# Side-chain swaps in a minibinder against a YokE-like PH domain

The target is a YokE-like PH domain-containing protein from Lachnospiraceae, and the sequence used here may represent a single domain of it.

Target sequence: MNLEKMEKQLYSDKFLDEKNNYIYASLSNKIGGLIGSVKGLVLLSVYEDILYIHRANIDNSYGKQLAKIYIPNMKNIQGKAGLFGGKFSFKYEGQEYKFKLSSKAGKFVDFFVK

The binding site consists mainly of strands and their flanking loops. The binder is a helical protein of 69 residues.

Starting binder sequence: QTAVEEMIYAFFQDPEDLRELKPEYSKRELRMLKEARERVKARLLREAPEYAAEIERKMAEIKRILDAN

Modelled complex:
Amino acid sequence: MNLEKMEKQLYSDKFLDEKNNYIYASLSNKIGGLIGSVKGLVLLSVYEDILYIHRANIDNSYGKQLAKIYIPNMKNIQGKAGLFGGKFSFKYEGQEYKFKLSSKAGKFVDFFVK
Amino acid sequence: QTAVEEMIYAFFQDPEDLRELKPEYSKRELRMLKEARERVKARLLREAPEYAAEIERKMAEIKRILDAN
């Protein structure tokens, strides 16, 4: 699957809309509890007020949905874009999420950090 | 760009993430990562040559992790 087809799938599944962006990231902290995810590469995407987190597959597709985050309820939002990617973190329902963002982190971070 | 190249960008920021994930990758996936590392390194050196020393250092660390048994 190429990236263009993956992007169309995100739109079709309502995990991305025209006003928002997606980014590949590394989830470097534990996400414990019932979702069982520890570490891995993920795809972050925004549809309306929802941040979706899916497992990223090496063939450019996305897999299991790991989280569905209602953006207005995110707390302690921090983000910084640099030349080589970026960092993004927040707290949601008692869980801390920390990401190392891939390329084009600036567009993604600007959405969340004023 | 591809998902595997995006993985290299993420690991560039903290190569320890790759060391922790490496045991989960197949030989085929490790080969894809090695090839993507070369492509991303070349791209970064072209786009940000003023950072060449840091690019070389970080990419060498990623290579050492990928090449280790």

Binder helix 1 lies across target strand residues Tyr24, Leu41 and Lys100, while the other helices reach target loop residues including Lys39, Ile58 and Phe84. All structures and binding outcomes described here come from computation, not experiment. Each candidate carries one swap and is compared with the parent, the best design up to that point.

## The Phe84 loop and the strand face

The first candidate changes binder Ile55 to Tyr in helix 4, where the isoleucine rests against target Phe84. The modelled interface deteriorates sharply. The binder can no longer be placed reliably on the target, so the new contacts are unknown, but the aromatic ring may be too large for the space beside Phe84.

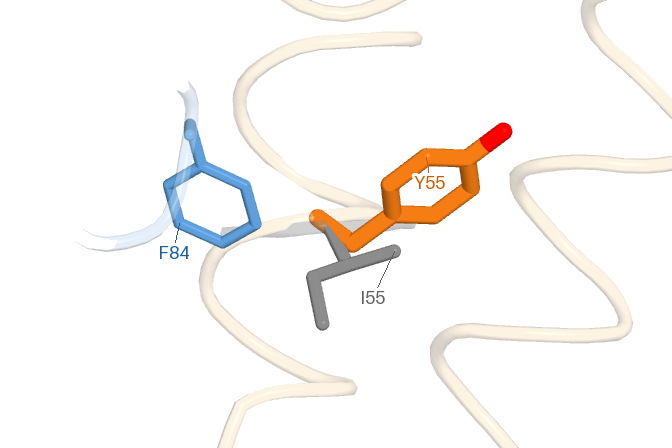
Binder Ile55 to Tyr beside target Phe84, with the old side chain in gray, the new one in orange and the target residue in blue. These views use one predicted model apiece and draw its polar contacts as dashes; the discussion ignores those that don't recur across predictions.

In helix 2, binder Asp17 hydrogen-bonds to target Ser26 and forms a salt bridge with target Lys100. Swapping Asp17 to Gln is predicted to be neutral, and the parent stays. Glutamine keeps the Ser26 bond and adds one to the backbone of target Leu27. This may offset the loss of the salt bridge, and of another between binder Glu20 and target Lys39.

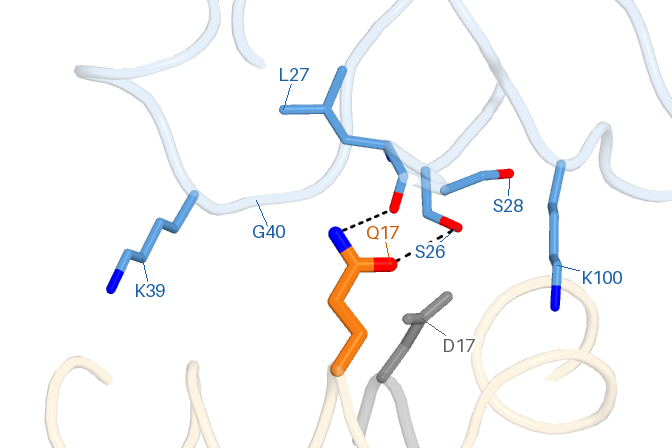
Binder Asp17 to Gln, with target Ser26, Leu27, Lys39 and Lys100.

The swap of binder Met59 to Phe alters a helix 4 residue that has no consistent contact with the target. Predicted affinity is essentially unchanged, and methionine is retained. Phenylalanine also fails to engage the target, suggesting that the position lies outside the interface.

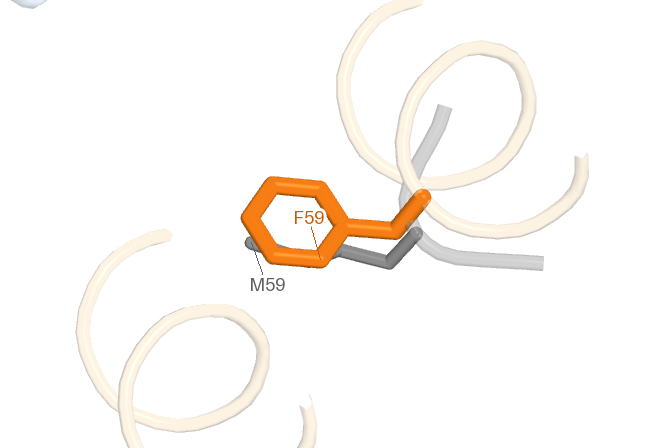
Binder Met59 to Phe, with no target residue near enough to be shown.

Binder Ala10, in helix 1, only grazes target Ser26, Leu41 and Lys100. Changing Ala10 to Leu is predicted to boost binding greatly, and this candidate becomes the parent. Leucine sits against target Ala25, Lys100, Leu101 and Ser102, probably filling a hollow that a methyl group leaves empty. Elsewhere, binder Glu24 and Tyr25 gain hydrogen bonds with target Lys39, while binder Asp17 loses its bond to target Ser26.

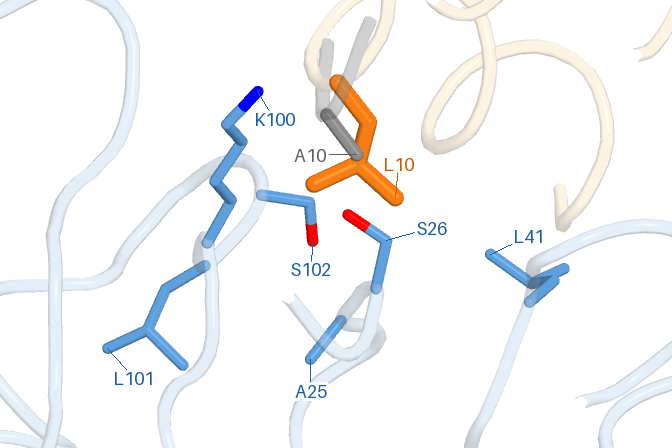
Binder Ala10 to Leu among target Ala25, Ser26, Leu41, Lys100, Leu101 and Ser102.

Nearer the start of helix 1, binder Val4 touches target Ile58. With Val4 to Ile, the modelled interface holds steady, and the swap is not adopted. Isoleucine meets the same partner, so its extra carbon appears to add little.

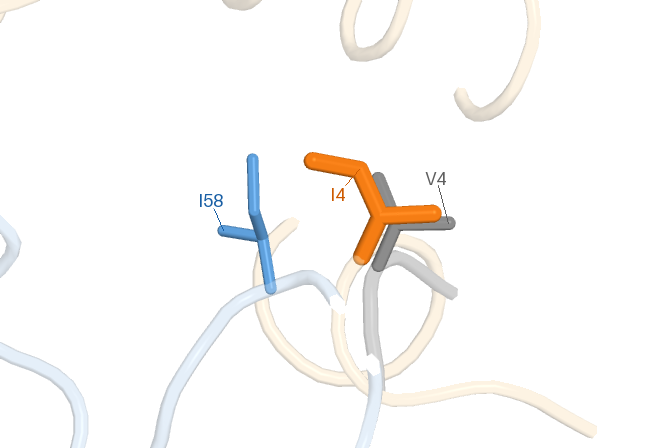
Binder Val4 to Ile next to target Ile58.

The next candidate swaps binder Asp17 to Leu, replacing the salt-bridge partner of target Lys100. Predicted affinity increases, and the swap is carried forward. Leucine only brushes target Ser26, Gly40 and Leu41, but binder Leu10 now reaches target Leu41, and binder Gln13 gains contact with target Lys100 and a hydrogen bond to the Gly86 backbone. The benefit may therefore be indirect, arising from better seating of helix 1.

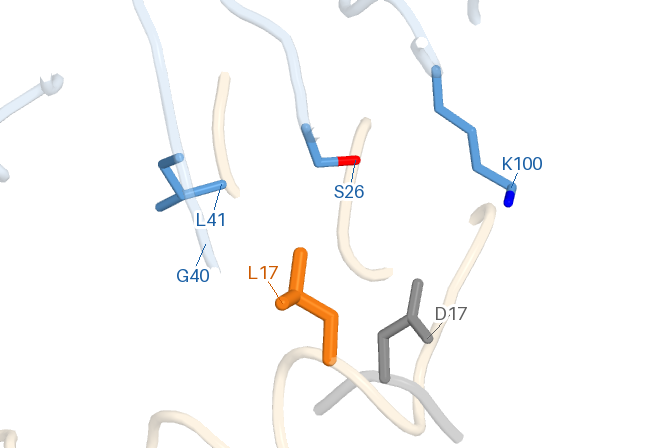
Binder Asp17 to Leu, with target Ser26, Gly40, Leu41 and Lys100.

## The surface around target Ala25

Binder Leu10 now lies among target Tyr24, Ala25, Leu41, Lys100, Leu101 and Ser102. Swapping Leu10 to Ile is predicted to be neutral, so leucine remains. Isoleucine gives up Lys100 and Leu101 but keeps the rest, and binder Met7 picks up target Ala56. A nonpolar side chain of the same volume seems adequate despite its different branching.

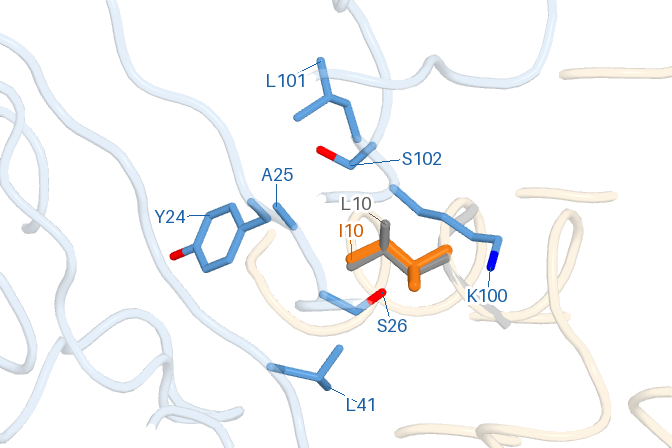
Binder Leu10 to Ile, surrounded by target Tyr24, Ala25, Leu41, Lys100, Leu101 and Ser102.

Binder Leu10 to Gln places an amide among those same target residues. Predicted affinity is much lower than the parent's. Glutamine touches target Ala25, Leu41 and Lys100, and hydrogen-bonds to Ser26, Ser102 and the Lys100 backbone. These bonds probably do not repay the cost of removing water from a polar group as it is buried.

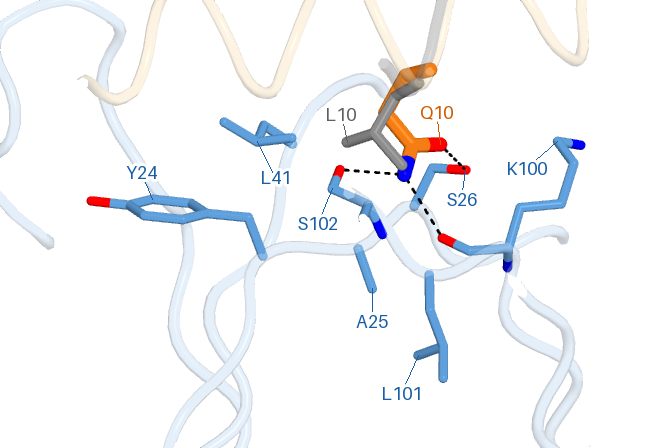
Binder Leu10 to Gln, with target Ala25, Ser26, Leu41, Lys100 and Ser102.

Another candidate changes binder Leu10 to Tyr, presenting an aromatic ring to the same patch. This is predicted to diminish binding severely. Tyrosine hydrogen-bonds to the backbone of target Tyr24 and Ala25 and contacts Ala25, Ser26, Leu41, Lys100 and Leu101, but binder Ala3 parts from target Ile58 and binder Gln13 from target Lys100. The ring may be too bulky for helix 1 to settle properly.

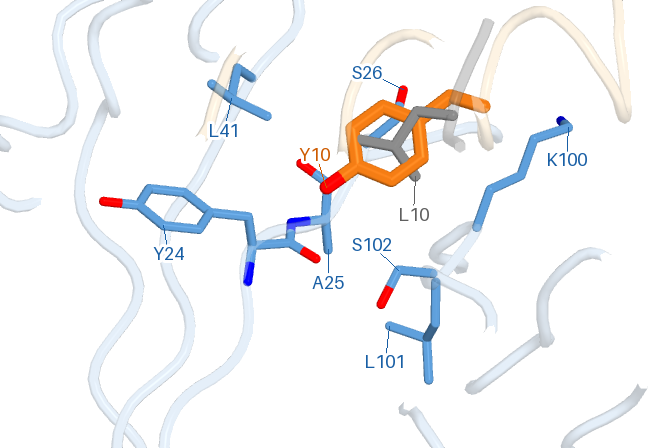
Binder Leu10 to Tyr, with target Tyr24, Ala25, Ser26, Leu41, Lys100 and Leu101.

## The loops bordering the strands

In helix 3, binder Glu29 leans against target Ile58. On swapping Glu29 to Phe, the modelled interface deteriorates. Phenylalanine still meets Ile58, but binder Val4 loses that contact and binder Leu21 leaves target Gly40. Although a nonpolar ring is a chemical match for isoleucine, here it may displace neighbouring side chains.

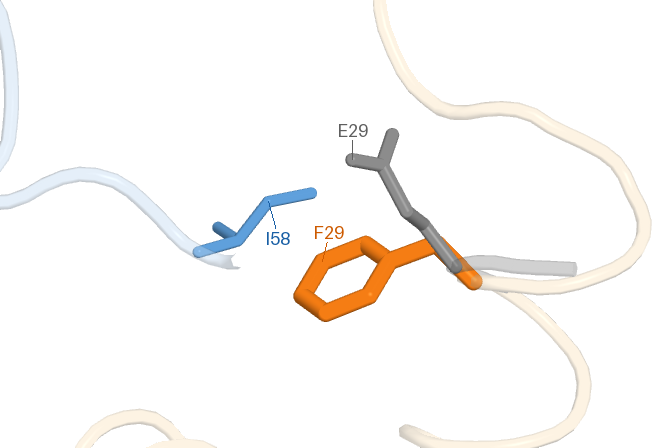
Binder Glu29 to Phe beside target Ile58.

Binder Val4 to Trp replaces another side chain that touches target Ile58. Predicted affinity decreases. Tryptophan maintains the contact, while binder Ala3 loses Ile58 and binder Leu10 loses target Leu41 and Lys100. Since isoleucine is tolerated here, the likely problem is the much larger indole shifting helix 1.

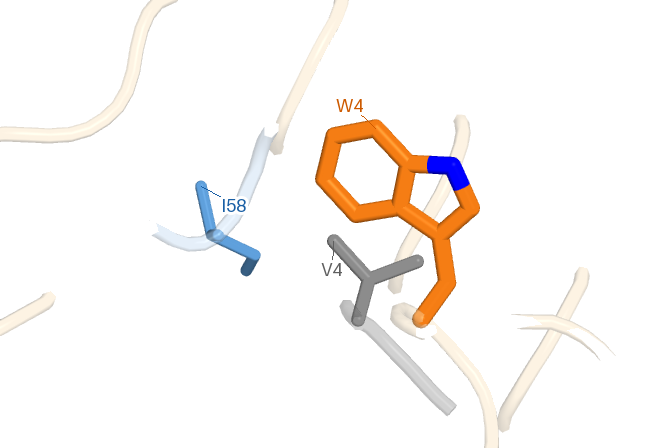
Binder Val4 to Trp beside target Ile58.

At the end of helix 1, binder Gln13 contacts target Gly85 and Lys100 and hydrogen-bonds to the target backbone at Phe84, Gly86 and Leu101. Changing Gln13 to Leu leaves predicted affinity about level, and the parent is kept. Leucine trades these interactions for packing against Phe84, while binder Met7 gains target Ala56 and Asn57. The hydrogen bonds thus appear replaceable by nonpolar contact.

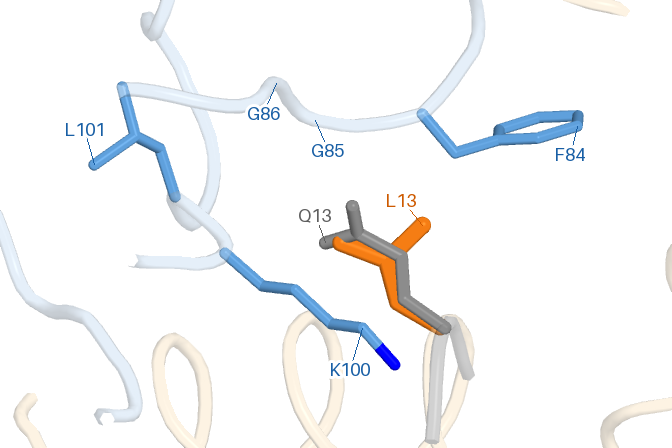
Binder Gln13 to Leu, with target Phe84, Gly85, Gly86, Lys100 and Leu101.

The swap of binder Leu17 to Pro alters the helix 2 residue that lightly touches target Ser26, Gly40 and Leu41. It is predicted to be strongly deleterious. Proline makes no lasting target contact, binder Leu10 loses target Leu41, and binder Leu21 shifts from target Gly40 to Lys39. Proline restricts the backbone and lacks an amide hydrogen, so it may distort a helix that accepts aspartate, glutamine and leucine.

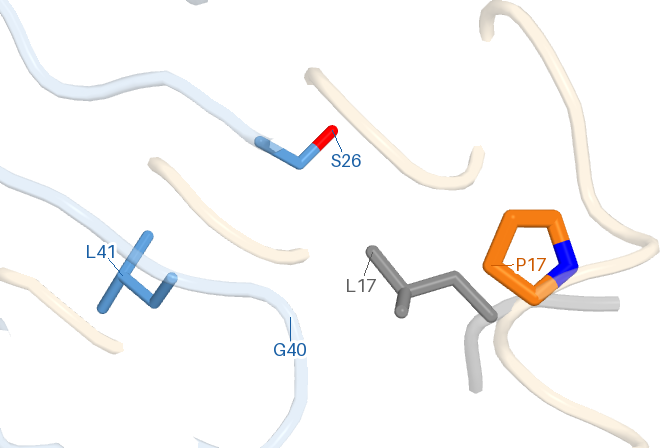
Binder Leu17 to Pro, with target Ser26, Gly40 and Leu41.

At the binder's N terminus, Gln1 makes only glancing contact with target Leu3. Swapping Gln1 to Glu is predicted to have little effect on binding and is not carried forward. Glutamate forms a salt bridge with target Lys104, but an ion pair at a presumably mobile, solvated chain end may be worth little.

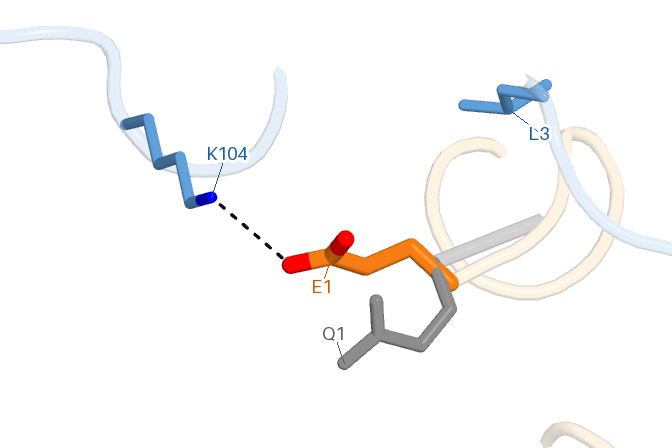
Binder Gln1 to Glu, with target Leu3 and Lys104.

In helix 3, binder Leu44 sits against target Phe84. The change of Leu44 to Met is predicted to be beneficial, and this candidate becomes the parent. Methionine keeps the contact, and binder Ala48 takes over from binder Tyr51 as a neighbour of Phe84. Farther away, binder Phe11 meets target Leu41 and binder Glu20 forms a salt bridge with target Lys39. The flexible, unbranched side chain may accommodate the Phe84 ring more easily.

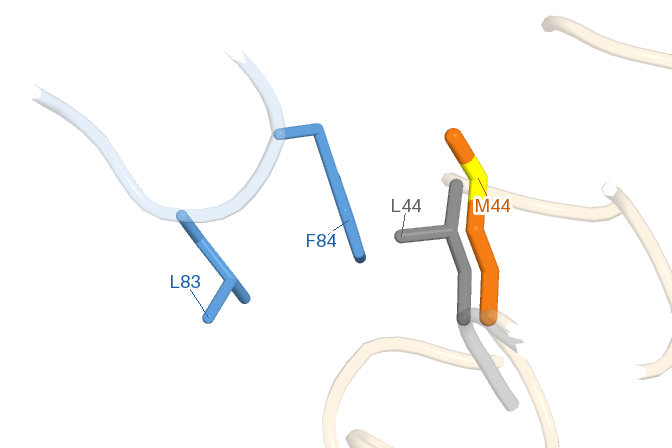
Binder Leu44 to Met near target Leu83 and Phe84.

## The region around target Leu41 and Lys100

In this parent, binder Leu10 contacts target Tyr24, Ala25, Leu41, Leu101 and Ser102. With Leu10 to Trp, predicted affinity decreases steeply. Tryptophan gains target Ser26 and Lys100 but loses Tyr24 and Ser102. Binder Glu6 also loses a hydrogen bond to target Ser103, and the contacts just gained by binder Phe11 and Glu20 disappear. Like tyrosine, tryptophan probably overfills the space.

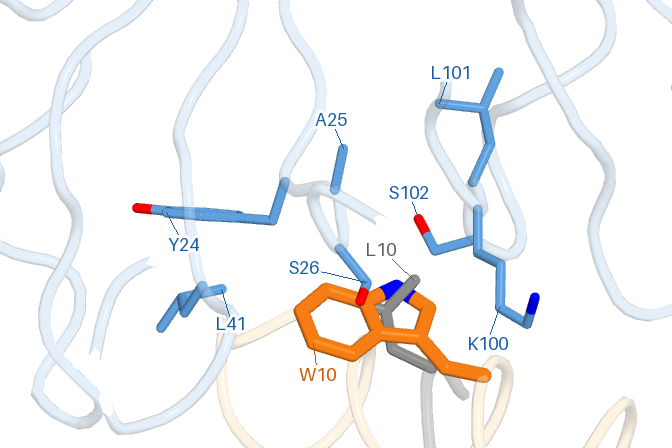
Binder Leu10 to Trp among target Tyr24, Ala25, Ser26, Leu41, Lys100, Leu101 and Ser102.

Binder Asp14, in the loop after helix 1, lies against target Lys100. After the swap of Asp14 to Glu, the modelled interface neither improves nor deteriorates appreciably, and aspartate stays. The longer side chain makes a salt bridge with Lys100, whose value may be cancelled by competition from water and the cost of ordering the glutamate.

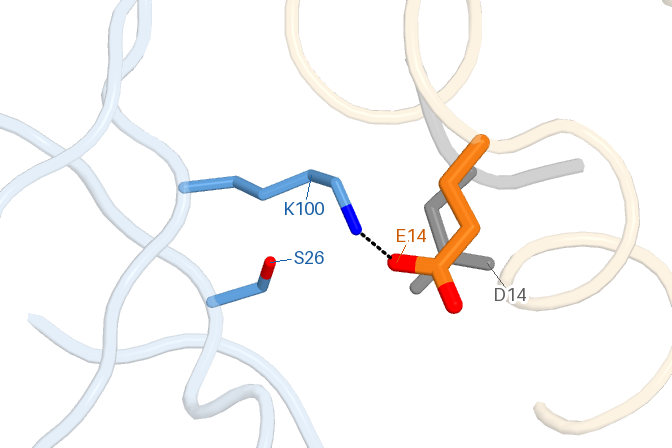
Binder Asp14 to Glu, with target Ser26 and Lys100.

Binder Leu21 to Ile changes a helix 2 residue in contact with target Gly40 and Leu41. The swap is predicted to be neutral and is not retained. Isoleucine holds Leu41 but not Gly40, and binder Asp14 separates from target Lys100, suggesting that neither lost contact contributes much.

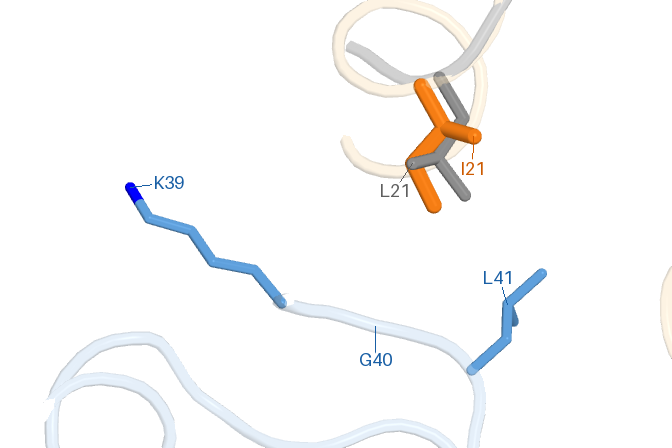
Binder Leu21 to Ile, with target Lys39, Gly40 and Leu41.

Binder Gln13 to Tyr replaces a side chain that now touches target Gly85 and hydrogen-bonds to the backbone of target Gly86 and Leu101. Predicted affinity is lower. Tyrosine loses these interactions and rests on target Phe84 instead. Leucine makes a similar trade without penalty in an earlier parent, so the ring's size or rigidity is a likelier cause than the missing bonds alone.

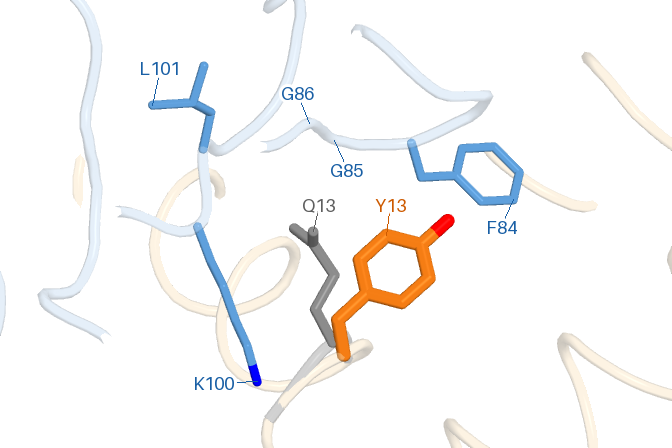
Binder Gln13 to Tyr, with target Phe84, Gly85, Gly86, Lys100 and Leu101.

## The interface as a whole

The best design in the series combines Ala10 to Leu, Asp17 to Leu and Leu44 to Met. Its predicted affinity is much higher than that of the starting binder, and its interface is modelled with confidence.

Final binder sequence: QTAVEEMIYLFFQDPELLRELKPEYSKRELRMLKEARERVKARMLREAPEYAAEIERKMAEIKRILDAN

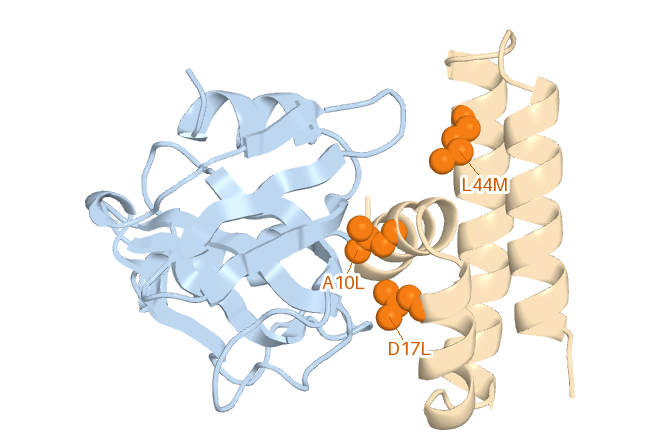
The final complex, with the target in pale blue, the binder in pale orange and the side chains that differ from the start as orange spheres.

The predictions favor a binder anchored by helix 1, with a medium-sized aliphatic residue, leucine or isoleucine, at position 10 facing target Tyr24, Ala25 and Leu41. Alanine appears too small there, glutamine too polar, and tyrosine and tryptophan too large. Along the same helix, binder Glu6 hydrogen-bonds to target Ser102 and Ser103, and binder Met7 and Phe11 cover target Leu41, although no swap tests their importance.

Around target Phe84, the models prefer methionine to leucine at binder position 44, isoleucine to tyrosine at 55, and glutamine or leucine to tyrosine at 13. Beside target Ile58, they favor valine or isoleucine over tryptophan at binder position 4, and glutamate over phenylalanine at 29. Binder position 17 fares best with leucine, and proline should be avoided there. Overall, the predictions favor well-fitted nonpolar side chains, give little reward for added salt bridges at positions 1 and 14, and disfavor aromatic rings at every contacting position where one is introduced.